# Mutating a minibinder against a threonyl-tRNA synthetase editing domain

The target was a threonyl-tRNA synthetase editing domain-containing protein.

Target sequence: MKMLMFDTEHFWFDTFDKGLENVDDIQKEEEIENTAVAFIHVEKEDEEKERKVAKSAVANLKWYLNKVNKEKIVLHSFAHLSSSKSSPEFAADIISAVGEKLENKGITVHTTPFGYFSEFSIHVRGESLAKVFKEI

Starting binder sequence: HSMSSKEEFKEAMESLFLEYAERARRNGEDEERIESFARAFRAMIENSDNLAELFSIAQLLLASADLDEEARERFERFVRRFKEELS

Predicted complex (target, then binder):
């Protein structure tokens, strides 16, 4: 799993086009202020170590949220950070599970619709920790 | 456009990363973090399947890289021209 994490003043997304044929027709546009944003790439190798990867993802996301003093995060599936991809179903399931674990810790979680090519706009803060790449 | 369009975009991004890296080092930023950010964006370019994804990556780079104003404006102008030529 690869994660590109941002500390943002503003994140906007809109469902652009259906990336997967077997997803529901969802039209959603949202704007979230003062939030962390994680661009998450679920890899094929993660399918054989789900519990370990999910635990590591939660730990790294909590670490980042503490570093940037945020209690709100957007989880965005973004399968462009490596050449390895999990099945779509596994990626949706693990991202949902990570989100649920974060919510159980009092974090406000937004998840972008899975299976869409989403258009987005992002305002990243200027500090050096405002962007972090993790490989797990 | 073709594979030459992707290579042109990749060259523009490499130039911008060099300017970003120089500025970041002057500001005392951690070398490992600078290199990690570069790896993430190079991976995104390599794994892009179409031009819409390349434009999203360019927008993400512009939003996330701490650049001087001249470097930012030059790259923004490149992306705009690149978009127009492919429309």
């Amino acid at each position: 799993m690869k994660m590109l994490m941002f500390d943002t003043e503003h994140f906007w997304f809109d469902t652009f086009d259906k990336g997967l044929e077997n997803v529901d027709d969802i039209q959603k546009e949202e704007e979230i202020e003062n939030t962390a944003v994680a661009f998450i790439h679920v890899e094929k190798e993660d399918e054989e170590k789900e519990r370990k990867v999910a635990k590591s993802a939660v730990a790294n996301l909590k670490w980042y949220l503490n570093k940037v003093n945020k209690e709100k995060i957007v989880l965005h599936s973004f399968a462009h950070l490596s050449s390895s991809k999990s099945s779509p179903e596994f990626a949706a399931d693990i991202i949902s599970a990570v989100g649920e674990k974060l919510e159980n810790k009092g974090i406000t979680v937004h998840t972008t619709p899975f299976g869409y090519f989403s258009e987005f706009s992002i305002h990243v803060r200027g500090e050096s920790l405002a962007k972090v790449f993790k490989e797990i | 456009h073709s594979m030459s369009s992707k290579e042109e975009f990749k060259e523009a991004m490499e130039s911008l990363f060099l300017e970003y890296a120089e500025r970041a080092r002057r500001n005392g930023e951690d070398e490992e973090r600078i290199e990690s950010f570069a790896r993430a964006f190079r991976a995104m370019i390599e794994n892009s399947d179409n031009l819409a994804e390349l434009f999203s990556i360019a927008q993400l780079l512009l939003a996330s890289a701490d650049l001087d104003e001249e470097a930012r404006e030059r790259f923004e102008r490149f992306v705009r021209r690149f978009k127009e030529e492919l429309s």

All structures and binding effects described here were computed rather than measured.

## R33E, A40I and S64L

Swapped into the starting template, R33E, A40I and S64L impaired predicted binding. Glu33 lost arginine's glancing target contacts, Ile40 kept the target's Phe133 but not Leu4, and Leu64 traded target Val124 for Lys131. The binder's Arg39 also lost its salt bridge to target Glu135.

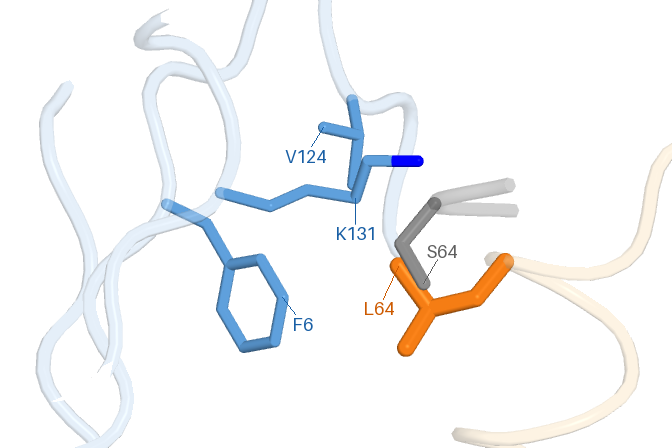
S64L beside target Phe6, Val124 and Lys131, with the old side chain gray, the new one orange and target residues blue. Throughout, dashed lines are the polar contacts of just the one model drawn; the discussion ignores those that don't recur across predictions.

## E29L and A43S

The binding outlook for E29L with A43S was strongly negative. Loop position 29 made no steady contact either way. In helix 2, Ala43 had packed against target Leu81, whereas serine hydrogen-bonded to the backbone of Leu81 and Ser82. The binder's Asn47 lost its hold on target His80, so the new bonds may have displaced better interactions.

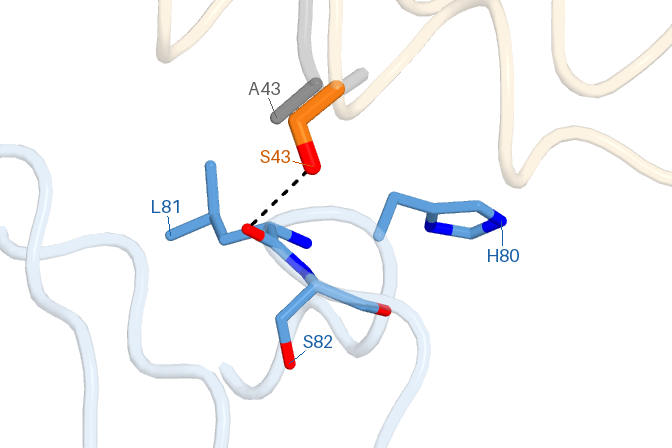
A43S with target His80, Leu81 and Ser82.

## F41I and L60D

F41I and L60D were predicted to weaken binding severely, and the complex could no longer be modelled with confidence. Phe41 had only grazed target Leu4, but Leu60, on helix 3, had nestled among target Phe6, Phe39, Phe120 and Ile122. Burying a carboxylate there is costly, making aspartate the likelier culprit.

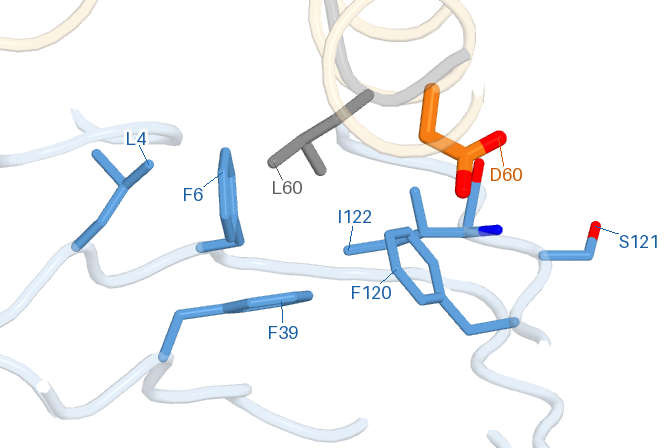
L60D laid onto the earlier pose, with target Phe6, Phe39, Phe120 and Ile122.

## M44T

There was reason to expect much weaker binding from M44T. Met44, on helix 2, had packed against target Phe78, His80 and Leu81. Threonine kept the backbone hydrogen bond to His80 but packed only against Phe78, suggesting that a short, branched side chain could not fill this site.

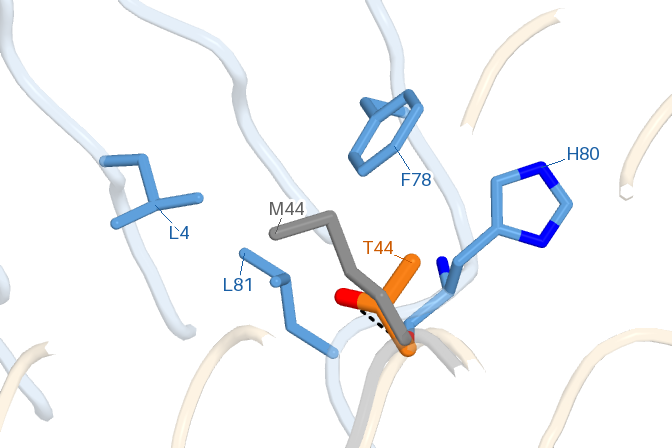
M44T with target Phe78, His80 and Leu81.

## Y20D, E29Q and Q59E

Predicted binding for Y20D, E29Q and Q59E was about level with the template. On helix 1, Asp20 replaced tyrosine's packing against target Lys131 with a salt bridge, perhaps an even trade. Gln29 and Glu59 only brushed the target.

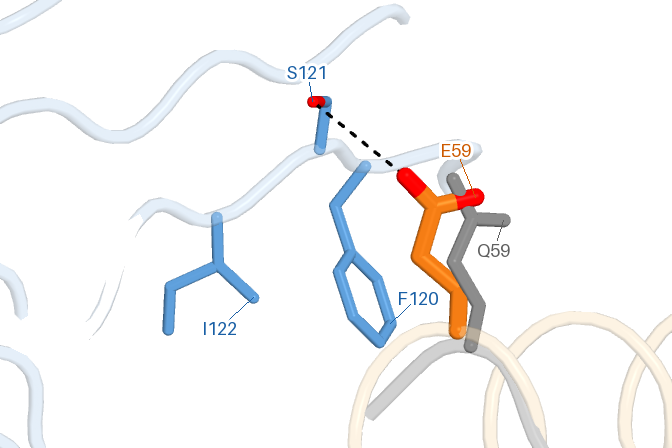
Q59E with target Phe120, Ser121 and Ile122.

## S56Q

Introducing S56Q boosted predicted binding, and this design became the template. Ser56, on helix 3, had packed against target Phe120. Glutamine kept that contact, added Phe117 and hydrogen-bonded to the Ser118 backbone. Its length and amide tip apparently suited a strand offering both aromatic rings and accessible backbone.

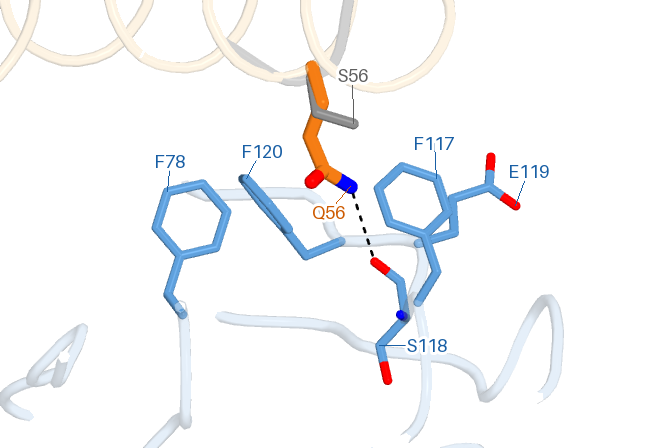
S56Q with target Phe117, Ser118 and Phe120.

## R33K, A40R and E53D

For R33K, A40R and E53D, the forecast was sharply negative. Lys33 lost target Leu129, Arg40 lost Leu4, and Asp53 kept a hydrogen bond to His80 but lost Phe117. The binder's Arg39 salt bridge and its packing on target Lys131 also disappeared, possibly because arginine crowded a site that had fitted alanine.

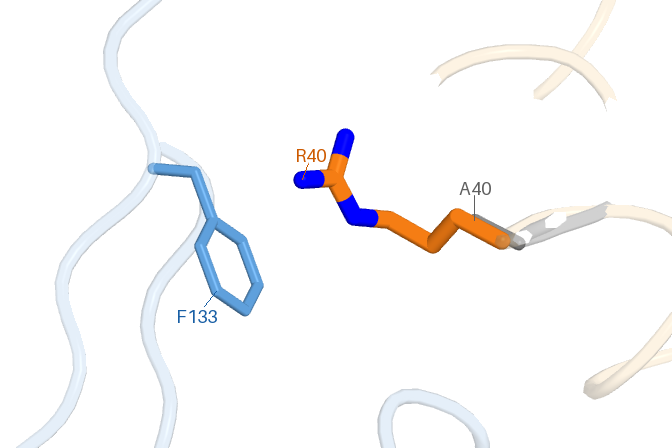
A40R beside target Phe133, with the old binder laid onto the new pose.

## E14R and A52R

E14R and A52R strengthened modelled binding, and both were carried forward. Position 14 made no steady target contact. On helix 3, Ala52 had packed against target Phe117, while arginine also reached Phe16 and formed a salt bridge with Asp17. That extension was the likelier source of the gain, though it was not tested alone.

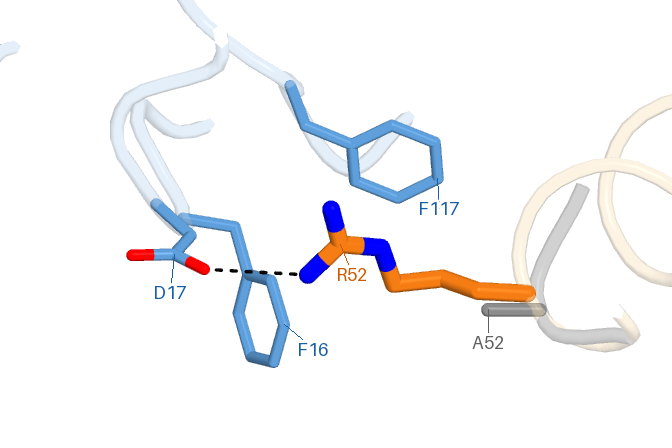
A52R with target Phe16, Asp17 and Phe117.

## L67R

L67R was expected to make binding weaker. Neither side chain at this loop position held the target steadily. The binder's Arg33 lost hydrogen bonds to the backbone of target Ser128 and Lys131, but the contacts did not reveal why.

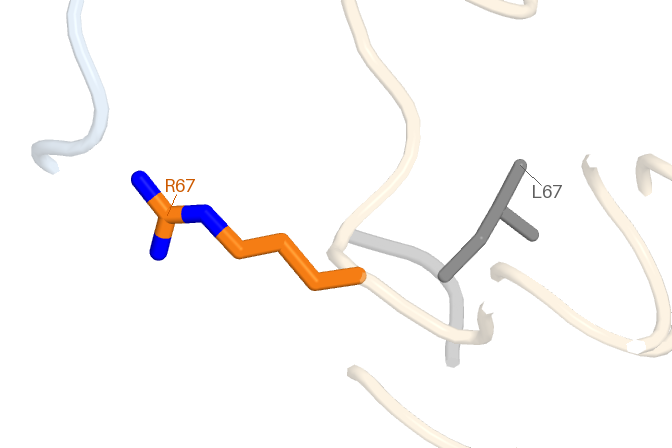
L67R, with no target residue close enough to draw.

## E53D and L67R

Predicted binding with E53D and L67R was lower than the template's. Asp53 packed against target His80 as glutamate had, and Arg67 merely grazed Gly126. The binder's Arg33 and Gln59 each lost a bond to the target backbone. L67R alone had been unfavorable, so E53D need not have contributed.

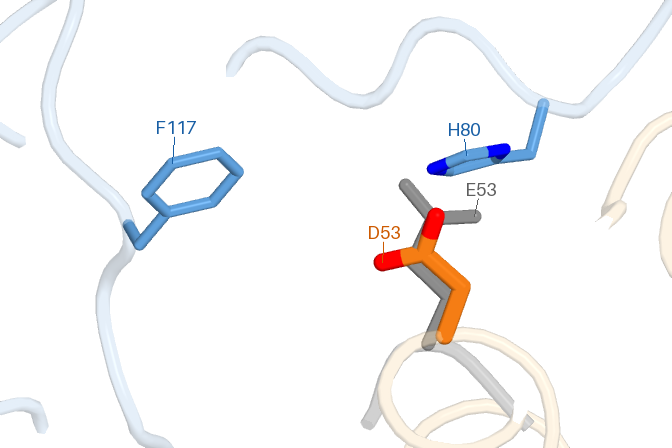
E53D with target His80 and Phe117.

## R33Q, Q56M and A63M

Placed in the template, R33Q, Q56M and A63M impaired predicted binding. Gln33 lost arginine's bonds to the target backbone, and Met56 lost the one to Ser118. Met56 gained target Phe78 and His80, and Met63 packed along Phe120 to Ile122, but this extra packing apparently did not compensate.

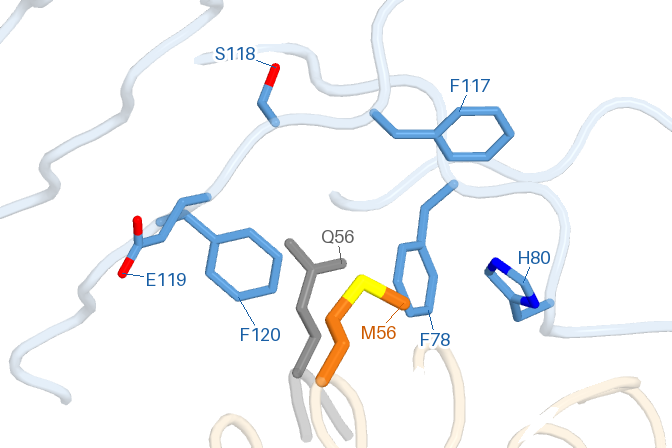
Q56M with target Phe78, His80, Phe117, Ser118 and Phe120.

## S36Q, E53V and L60Y

The outlook for S36Q, E53V and L60Y was far poorer binding. Gln36 retained the bond to the target's Phe133 backbone, and Val53 still packed on His80. Of leucine's hydrophobic partners, however, Tyr60 kept only target Phe39, suggesting that the ring and its hydroxyl fitted the pocket badly.

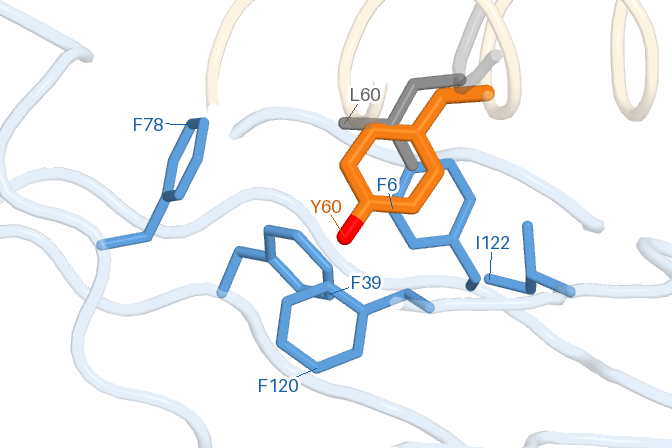
L60Y with target Phe6, Phe39, Phe78, Phe120 and Ile122.

## L16Y

L16Y left predicted binding essentially unchanged. This helix 1 position made no steady target contact as leucine or tyrosine, which probably explains its tolerance.

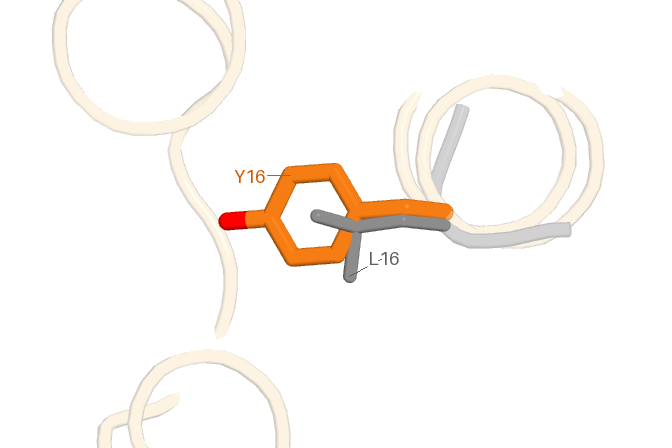
L16Y, with no target residue near enough to show.

## R33A, E53L and S64E

R33A, E53L and S64E gave reason to expect much weaker binding. Ala33 lost arginine's bonds to the target backbone, while Leu53 added packing on target Phe78. Glu64 formed a salt bridge with target Lys131 but abandoned Phe6 and Val124, a hydrophobic surface probably ill suited to a charge. The backbone bond between binder Met44 and target His80 also disappeared.

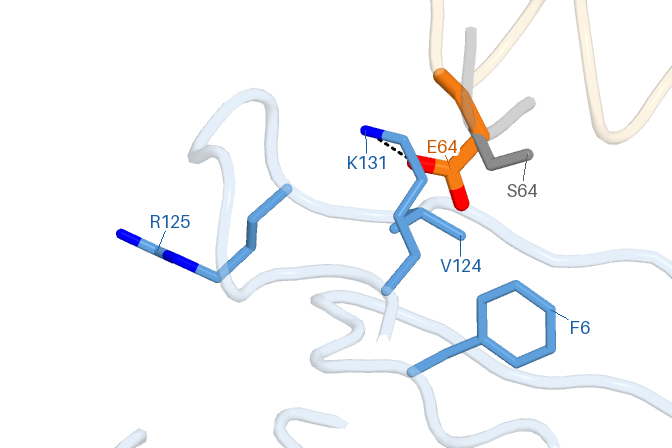
S64E with target Phe6, Val124 and Lys131.

## F37L, Q59K and A65L

Predicted binding for F37L, Q59K and A65L was higher than the template's, and all three were kept. Leu37 retained target Lys131 but lost Leu4. Lys59 preserved glutamine's bond to the target Phe120 backbone and added a salt bridge with Glu119. In the loop, Leu65 packed on Lys131, where alanine had made no steady contact. Either new interaction could have helped.

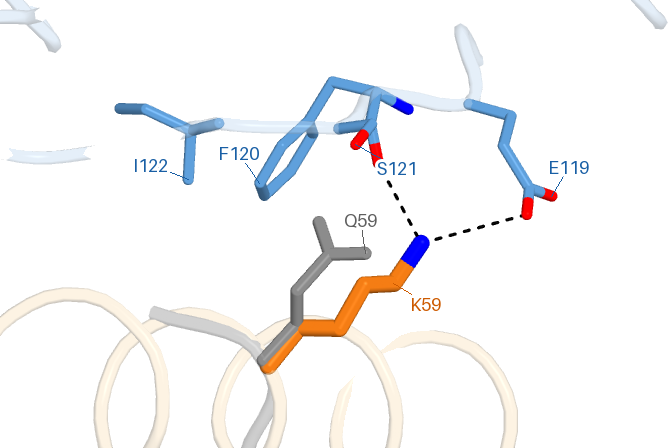
Q59K with target Glu119 and Phe120.

## S36I and L60M

Swapping in S36I and L60M reduced predicted binding. Isoleucine packed on target Phe133 but could not make serine's hydrogen bond to its backbone. Met60 kept the same aromatic partners as leucine, so the lost bond was the more visible explanation, although methionine's flexibility might also have mattered.

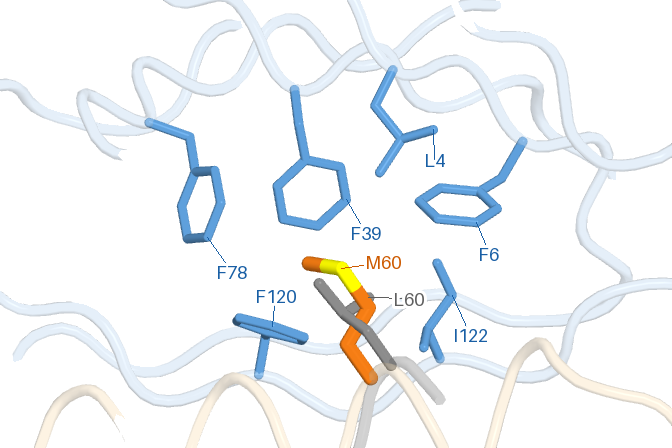
L60M with target Phe6, Phe39, Phe78 and Phe120.

## E31P

The binding outlook for E31P was neutral. Neither residue contacted the target steadily, and the position lies near the start of helix 2, where proline is often tolerated.

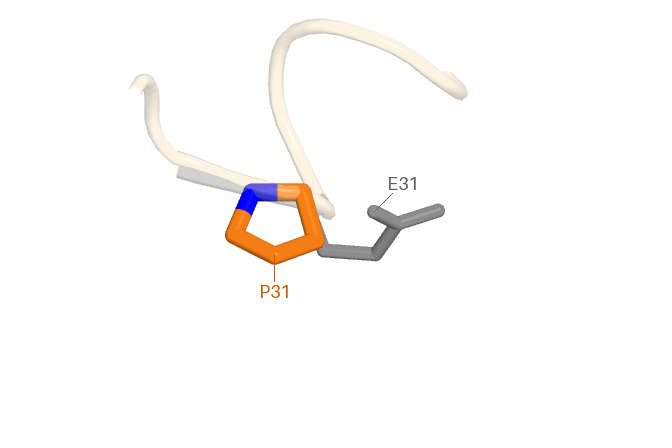
E31P, with no target residue within drawing range.

## S48G and L67R

S48G and L67R weakened modelled binding. Ser48 had only brushed target His80, and neither new loop residue made steady contact. The binder's Asn47 lost its bond to His80, and Leu65 left target Lys131. Glycine may have loosened its loop, but L67R had already been unfavorable alone.

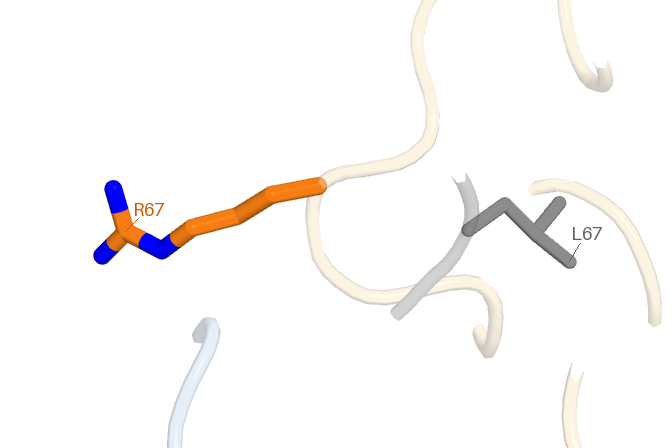
L67R, with the old binder laid onto the new pose and no target residue close enough to draw.

## S36R, L60A and L65F

S36R, L60A and L65F were expected to make binding far weaker. Arg36 lost the bond to the target's Phe133 backbone and brought positive charge near target Lys134. Ala60 scarcely reached the pocket leucine had filled, probably leaving a cavity, while Phe65 kept the contact with target Lys131.

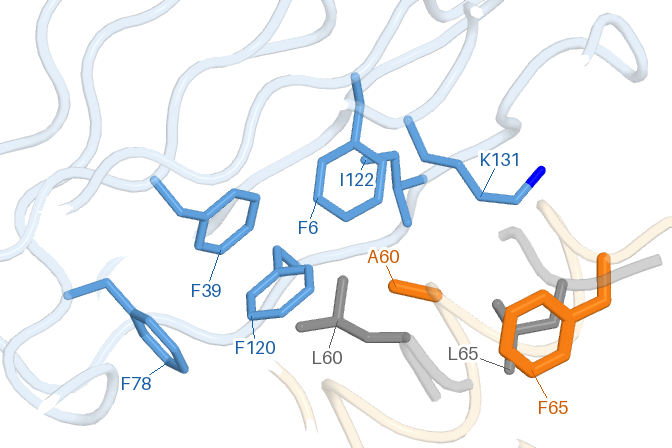
L60A and L65F with target Phe6, Phe39, Phe78, Phe120 and Lys131.

## The final design

The best design carried E14R, F37L, A52R, S56Q, Q59K and A65L. It was predicted to bind far better than the start, with a confidently modelled interface.

Final binder sequence: HSMSSKEEFKEAMRSLFLEYAERARRNGEDEERIESLARAFRAMIENSDNLRELFQIAKLLLASLDLDEEARERFERFVRRFKEELS

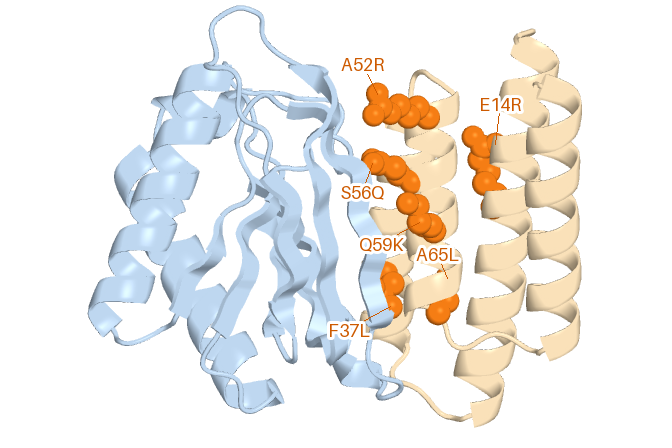
The final complex, with the target pale blue, the binder pale orange and the mutated side chains as orange spheres.

## What this target wants from a binder

The predictions favored a hydrophobic center: binder Met44 spanning target Leu4, Phe78, His80 and Leu81, and binder Leu60 among target Phe6, Phe39, Phe78 and Phe120. Threonine at 44 was very costly, and every design replacing Leu60 fared worse, though each carried other mutations. With the same caveat, small residues were preferred at binder positions 36, 40, 43 and 64, with serine at 36 bonding to the target backbone.

Around that center, the predictions favored long polar side chains with specific partners: binder Gln56 to the target's Ser118 backbone and, less certainly, Arg52 to target Asp17 and Lys59 to target Glu119. The binder's Arg39 paired with target Glu135, Asn47 held target His80, and Tyr20, Leu37 and Leu65 packed against target Lys131.

The results argued against putting charge on the hydrophobic surface, trading hydrogen bonds to the target backbone for extra packing, or replacing binder Arg33. They also disfavored arginine at binder position 67, even though it made no steady contact with the target.